# Nanobody substitutions against a dirigent protein

A phenylalanine sits on a loop of the dirigent protein from *Sinopodophyllum hexandrum*, in a patch that mixes aromatic, aliphatic and charged side chains. This protein is the target for a series of nanobody variants.

Target sequence: PRQKLKQRIPCKQLVLYFHDVVYNGHNKANATASIVGAPQGADLVKLAGENHFGNVVVFDDPITLDNNFHSPPVGRAQGLYVYDKKDTFHSWLSFSFTLNTTMHQGTLIFMGADPILIKNRDITVVGGTGDFFMARGIATIATDSYEGEVYFRLKVDIKLYECW

Starting nanobody: QVQLVESGGGLVQAGGSLRLSCAASGSISDITQLGWYRQAPGKQRELVAAIPLFGSIEYADSVKGRFTISRGNAKNTVYLQMNSLSVEDTAVYYCAAKQFSDDEESTNLDNEDYWGQGTQVTVSS

Backbone model:
């Protein structure tokens, strides 16, 4: 018999922002992300190719509580995204949040597909450490703001459904 | 909701230049592409230039080298600089925008979500 999908209230919810500044050949002091893979023949100073397919970006991005890039960071978002679809803009995300605030100390681990042209897209919280011990949940990502293909501010609405 | 308002159209002599402007307002954080289309009498509307969030600026072959699309600094404004105009460029020019989609199946790369009212460009010989 098919199990009923249980409607549930998250046991913890966080809304955080992280700020991705891709190295563009000129912004070394401020960049938080670097293109490390690209289609053959492309420079590693801008996303290239049809639908950016084949670009790989690693990042070490500040996390803030509000949408202000200049607010003091509350942690770091670190990992990678890979443009992995030939016929539209789509990426695979694999990253962590490391938080160190008076309210939260620990890590959250995120994985999933990012259909970038969709306003709100879900990825999974696959684990956590510290205050997020063995967390499981859903993170809804939105592109809150952008400036060209250099700056991206991601709003992440994290809902945990397993809290210990 | 996004509103688009064009300006800068008018009458110009062949060989001349015009600069069109389009100002976006409303839910502008949702915009993923701004562009210009044109429609001459009795013809289908055609893409002139587009400046997307992702990917490269796109130009119609007929305007490459003569027209330049650019984005304003801190404002959701897009410009179309039209140089070396000819009578074939006479048309109503429309600003258009795409936005982030609500779901994966509703992404429509061939259609714009919002259109301005249009501005007439007339090139006299």
């Amino acid at each position: 018999p098919r199990q009923k999908l249980k409607q549930r209230i998250p046991c913890k919810q966080l809304v955080l922002y992280f700020h991705d500044v891709v190295y563009n050949g000129h912004n070394k002091a401020n960049a938080t992300a670097s293109i490390v893979g690209a289609p053959q023949g492309a420079d590693l100073v801008k996303l290239a190719g049809e639908n950016h397919f084949g670009n790989v970006v690693v990042f070490d991005d500040p996390i803030t509580l509000d949408n202000n890039f200049h607010s003091p960071p509350v942690g770091r978002a670190q990992g990678l995204y890979v443009y992995d679809k030939k016929d539209t803009f789509h990426s695979w995300l694999s990253f962590s949040f490391t938080l160190n605030t008076t309210m939260h100390q620990g890590t959250l681990i995120f994985m999933g597909a990012d259909p970038i042209l969709i306003k709100n897209r879900d990825i999974t919280v696959v684990g956590g450490t510290g205050d997020f011990f063995m967390a499981r949940g859903i993170a809804t990502i939105a592109t809150d703001s952008y400036e060209g293909e250099v700056y991206f501010r991601l709003k992440v609405d994290i809902k945990l459904y397993e809290c210990w | 909701q996004v509103q688009l308002v064009e300006s800068g159209g008018g009458l110009v002599q062949a060989g001349g230049s015009l600069r069109l402007s389009c100002a976006a307002s409303g839910s502008i954080s949702d915009i993923t592409q701004l562009g210009w289309y044109r429609q001459a009498p009795g013809k289908q509307r055609e893409l002139v230039a587009a400046i997307p969030l992702f990917g490269s600026i796109e130009y119609a072959d007929s305007v490459k080298g003569r027209f330049t699309i650019s984005r304003g600094n801190a404002k959701n404004t897009v410009y179309l600089q039209m140089n070396s105009l000819s009578v074939e460029d006479t048309a109503v020019y429309y600003c258009a925008a795409k936005q982030f989609s609500d779901d994966e199946e509703s992404t429509n790369l061939d259609n714009e979500d919002y259109w301005g009212q249009g501005t007439q460009v007339t090139v006299s010989s």

Every structure and outcome here comes from computational prediction, not measurement. Each candidate is built on and compared with the baseline, the best design so far. Numbering runs sequentially along each chain, and residues belong to the nanobody unless marked as the target's.

## Pro52Phe, Leu53Met and Phe54Leu

What happens when three neighbors in CDR2, the second binding loop, change together?

Prediction: The candidate outperforms the start in silico and becomes the baseline.

The start has no reliable placement on the target. Now Phe52 rests against target Phe89 and Leu117, and Met53 against target Tyr146. Leu54 nestles among target His52, Phe89, Ile116 and Phe152, its backbone hydrogen bonding to that histidine. Nonpolar side chains plausibly suit this greasy patch, though no single substitution can take the credit.

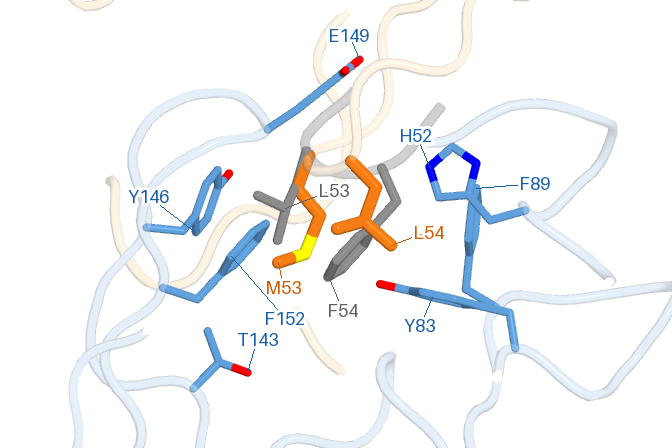
Phe54Leu and Leu53Met, with old side chains in gray, new ones in orange, and target residues including Phe89 and Tyr146 in blue. Throughout, dashed lines are the polar contacts of just the one model drawn; the discussion ignores those that don't recur across predictions.

## Thr32Ser, Phe100Arg and Ser101Glu

How does a smaller CDR1 residue fare alongside two new CDR3 charges?

Prediction: It underperforms badly in silico, and the baseline stays.

Thr32 had touched target Leu117, while Phe100 lay against target Leu117, Lys119 and Thr143. The Ser101 backbone had hydrogen bonded to the target's at Leu117 and Lys119. No dependable pose remains, perhaps because charges suit this closely packed stretch poorly.

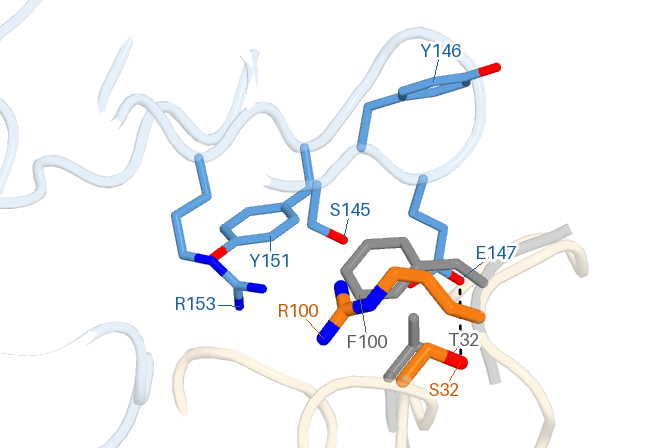
Phe100Arg and Thr32Ser near target Tyr146 and Glu147, with the old binder overlaid on the new pose.

## Asp30Glu, Thr32Ile and Phe52Leu

What comes of enlarging two CDR1 residues while removing a CDR2 ring?

Prediction: The result is a computational tie, so nothing carries forward.

Glu30 keeps the salt bridge to target Lys119 and adds packing, and Ile32 still meets target Leu117. Leu52 holds target Phe89 but loses Leu117. Gains and losses may cancel.

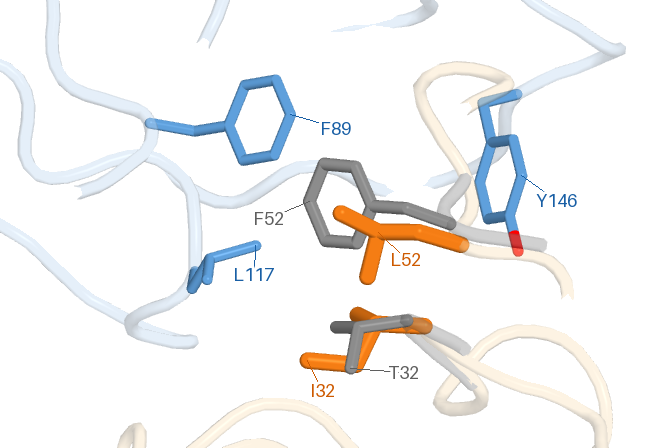
Thr32Ile and Phe52Leu beside target Phe89, Leu117 and Tyr146.

## Leu54Lys, Gly55Asn and Phe100Lys

What do two lysines and an asparagine do?

Prediction: In silico, this candidate underperforms by a wide margin and is dropped.

Gly55 had only grazed target Glu149, but Leu54 and Phe100 were both well packed. The nanobody now has no convincing placement, possibly reflecting the cost of burying charge where hydrophobic groups sat.

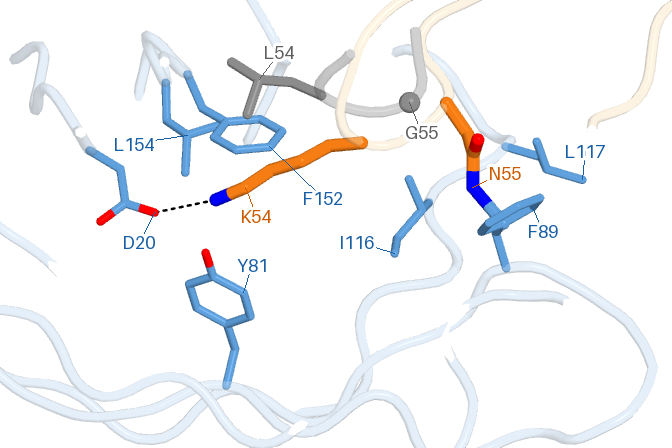
Leu54Lys and Gly55Asn near target Phe89 and Phe152, with the old binder overlaid on the new pose.

## Met53Trp

How does tryptophan compare with methionine?

Prediction: Tryptophan underperforms in silico, so Met53 stays.

Beyond target Tyr146, Trp53 reaches target Leu117, Thr143 and Phe152. However, Leu54 loses its hydrogen bond to target His52 and its contact with target Ile116, while Glu58 approaches the like-charged target Glu50. The rigid ring may gain its contacts by displacing the loop.

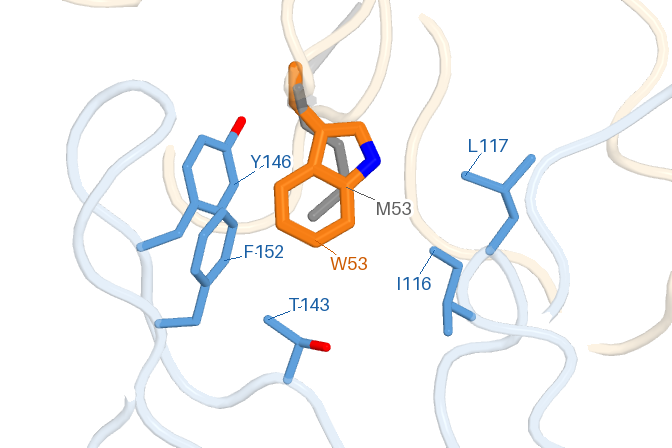
Met53Trp among target Leu117, Thr143, Tyr146 and Phe152.

## Ser101Ala

What does removing a hydroxyl do?

Prediction: Alanine outperforms serine in silico and joins the baseline.

The backbone hydrogen bonds to target Leu117 and Lys119 persist, so the contacts do not explain the gain. A small nonpolar group may simply be easier to bury here.

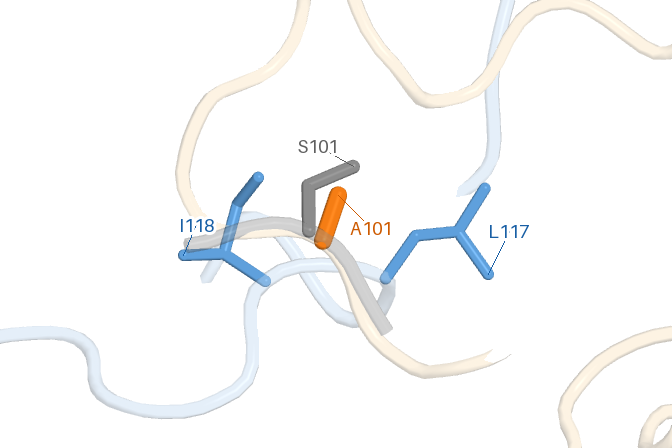
Ser101Ala beside target Leu117 and Ile118.

## Ile28Val, Asp30Glu, Thr32Ile and Ile57Arg

How do three CDR1 substitutions combine with a CDR2 arginine?

Prediction: They roughly match the baseline in silico and are not kept.

Position 57, previously without a stable contact, forms a salt bridge to target Glu149, as does framework Arg71. Val28 stays free, Glu30 brushes target Lys119, and Ile32 keeps target Leu117. Attractive new charge pairs do not guarantee a better design.

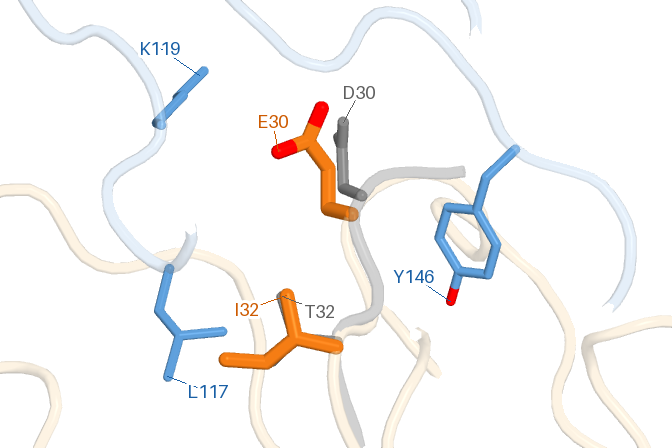
Thr32Ile and Asp30Glu beside target Leu117, Lys119 and Tyr146.

## Ala101Trp

What if position 101 carries the largest side chain?

Prediction: The candidate severely underperforms in silico, and Ala101 remains.

Alanine's backbone had paired with target Leu117 and Lys119, but tryptophan yields no trustworthy pose. Such close pairing probably leaves little room for an indole ring.

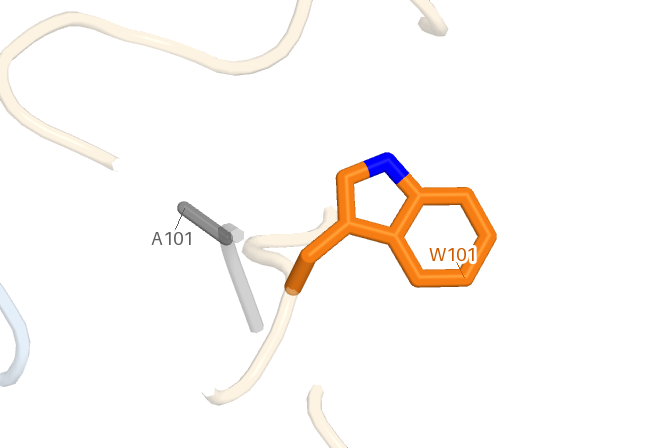
Ala101Trp, with the old binder overlaid on the new pose and no target residue near enough to draw.

## Ser56Tyr

How does an aromatic residue fare at position 56?

Prediction: It underperforms serine in silico and is set aside.

Ser56 only skimmed target Phe89. Tyrosine packs against it and hydrogen bonds to target Glu50. Meanwhile, Leu54 loses target Ile116, and Glu104 loses target Pro115 and Ile118, although Ala101 and Asp103 pick up the latter. This rearrangement may cost more than the ring provides.

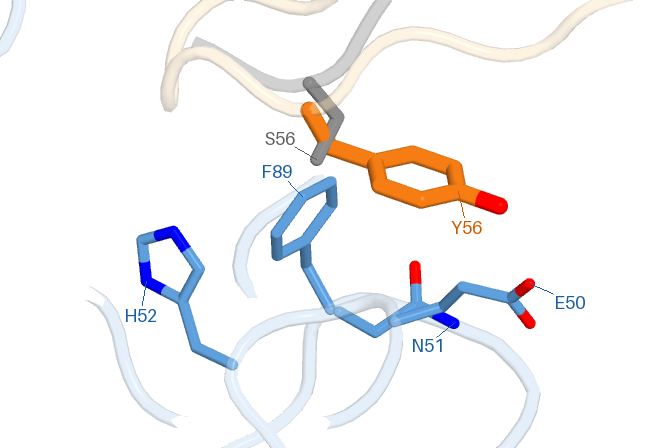
Ser56Tyr beside target Glu50, His52 and Phe89.

## Leu54Thr

Does a smaller, more polar residue at 54 make a difference?

Prediction: The two perform about equally in silico, and leucine stays.

Thr54 still packs against target His52 and Phe89, but gives up target Ile116, Phe152 and the backbone hydrogen bond. Extra Met53 packing and a hydrogen bond from Ser56 to target His52 may compensate.

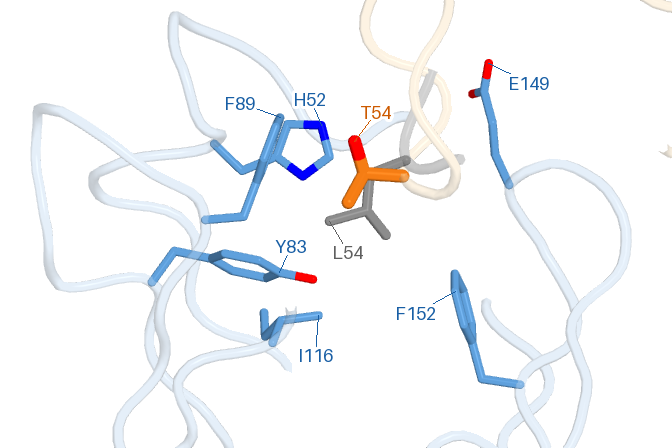
Leu54Thr among target His52, Phe89, Ile116 and Phe152.

## Ile28Val, Ile57Arg and Gln99Gly

What follows from one substitution in each binding loop?

Prediction: Little changes in silico, so the baseline holds.

Arg57 again pairs with target Glu149, and Val28 just reaches target Tyr146. Position 99 makes no lasting contact either way. Glu104 loses target Pro115 and Ile118, which may offset the salt bridge.

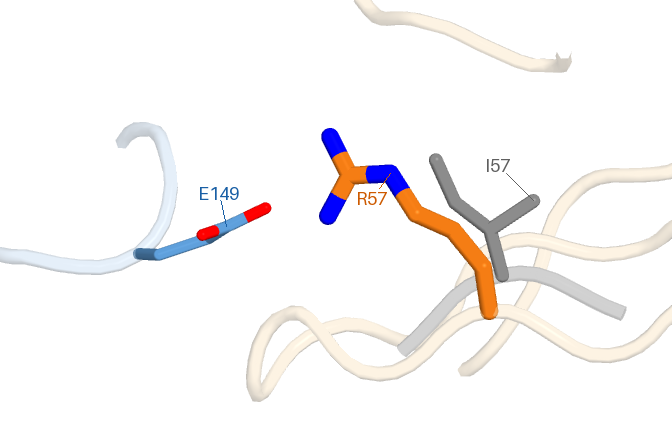
Ile57Arg beside target Glu149.

## Asp30Glu, Thr32Ile, Ile57Arg and Ser106Asp

How do three familiar substitutions fare with a CDR3 aspartate?

Prediction: Together they outperform the baseline in silico, and all four carry forward.

Previously unengaged, positions 30 and 57 form salt bridges to target Lys119 and Glu149, respectively. Ile32 keeps target Leu117, now joined by Leu109. Asp106, like the serine before it, has no stable target contact. The similar candidate that tied had Ile28Val and lacked Ser106Asp, so either difference could matter, presumably indirectly.

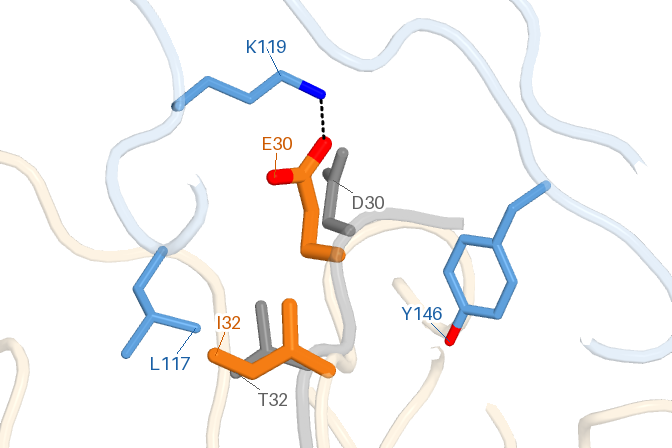
Thr32Ile and Asp30Glu with target Leu117, Lys119 and Tyr146.

## Arg57Asn, Phe100Glu and Leu109Tyr

What happens when an amide, an acid and a phenol arrive together?

Prediction: This set underperforms drastically in silico and is discarded.

Arg57 had paired with target Glu149, Phe100 lay against target Lys119 and Thr143, and Leu109 against target Phe89 and Leu117. No credible pose survives. Every candidate with a charge at 100 has fared this way, though always with other substitutions present.

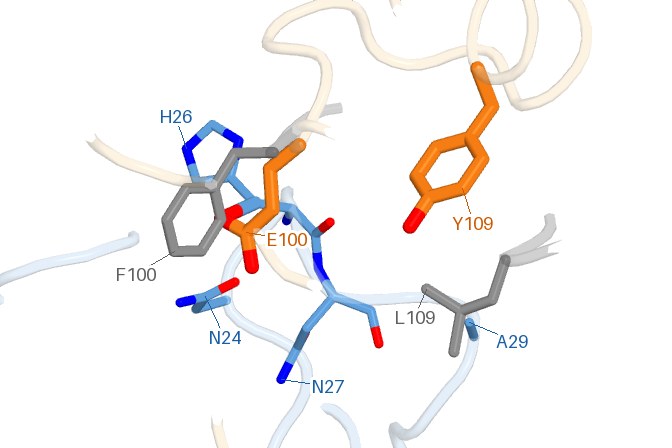
Phe100Glu and Leu109Tyr near target Asn24 and His26, with the old binder overlaid on the new pose.

## Glu30Asp, Ile32Thr, Phe52Leu and Asp103Ser

What is the effect of shrinking four side chains?

Prediction: The candidate underperforms in silico, leaving the baseline intact.

Asp30 lets go of target Lys119, and Leu52 loses target Leu117 and scarcely reaches Phe89. Arg57 also parts from target Glu149, while contacts at 32 and 103 are unchanged. Thinner packing and lost salt bridges are plausible causes.

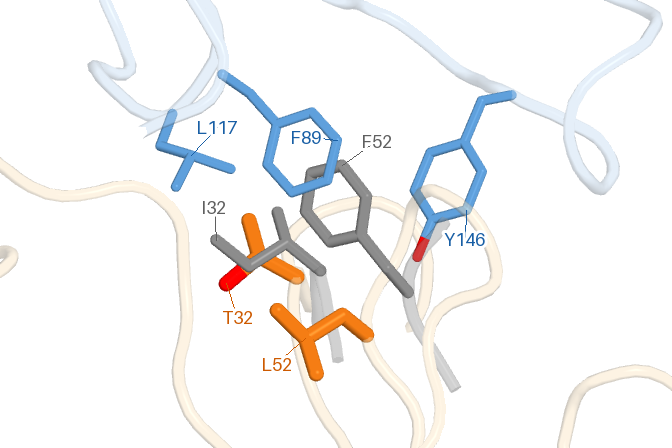
Ile32Thr and Phe52Leu beside target Phe89, Leu117 and Tyr146.

## Phe52His, Gly55Asn and Ala101Phe

How does a more polar CDR2 combine with a ring at 101?

Prediction: In silico, the combination underperforms and is not adopted.

His52 in the nanobody keeps target Phe89 but loses Leu117. Asn55 hydrogen bonds to target Glu149, which loses its bridge to Arg57. Phe101 preserves the backbone pairing and packs against target Leu117, so some bulk fits there, and the cost may lie partly in CDR2.

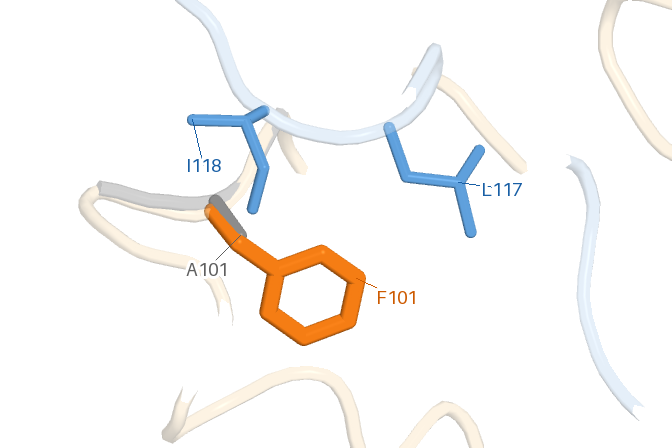
Ala101Phe beside target Leu117 and Ile118.

## What this target wants

The best design carries Asp30Glu, Thr32Ile, Pro52Phe, Leu53Met, Phe54Leu, Ile57Arg, Ser101Ala and Ser106Asp. It far outperforms the start in silico, with a moderately confident predicted interface.

Final sequence: QVQLVESGGGLVQAGGSLRLSCAASGSISEIIQLGWYRQAPGKQRELVAAIFMLGSREYADSVKGRFTISRGNAKNTVYLQMNSLSVEDTAVYYCAAKQFADDEEDTNLDNEDYWGQGTQVTVSS

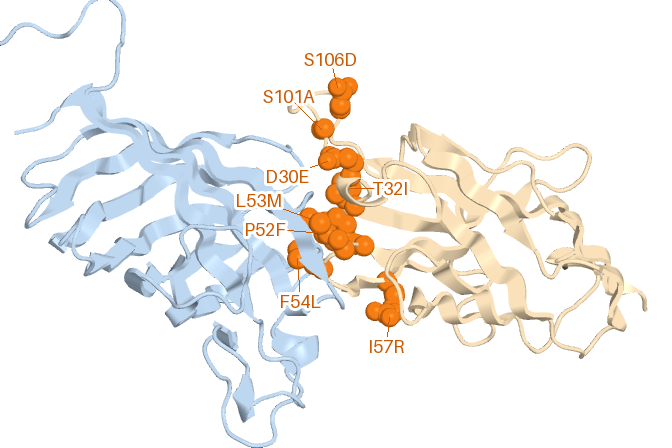
The final complex, with the target in pale blue, the binder in pale orange, and side chains that differ from the start as orange spheres.

The predictions favor hydrophobic cover for target Phe89 and Leu117, supplied by Ile32, Phe52, Leu54 and Leu109, with flexible Met53 against target Tyr146. Threonine is tolerated at 54. In CDR3, they favor Phe100 beside a small Ala101 whose backbone pairs with the target's. Glu30 and Arg57 complement target Lys119 and Glu149, although they come out ahead in only one combination.

The predictions disfavor tryptophan at 53 or 101, tyrosine at 56 and, judging from combined substitutions, charges at 54 or 100. Larger side chains can add contacts and still underperform, so what a substitution disturbs deserves as much attention as what it touches.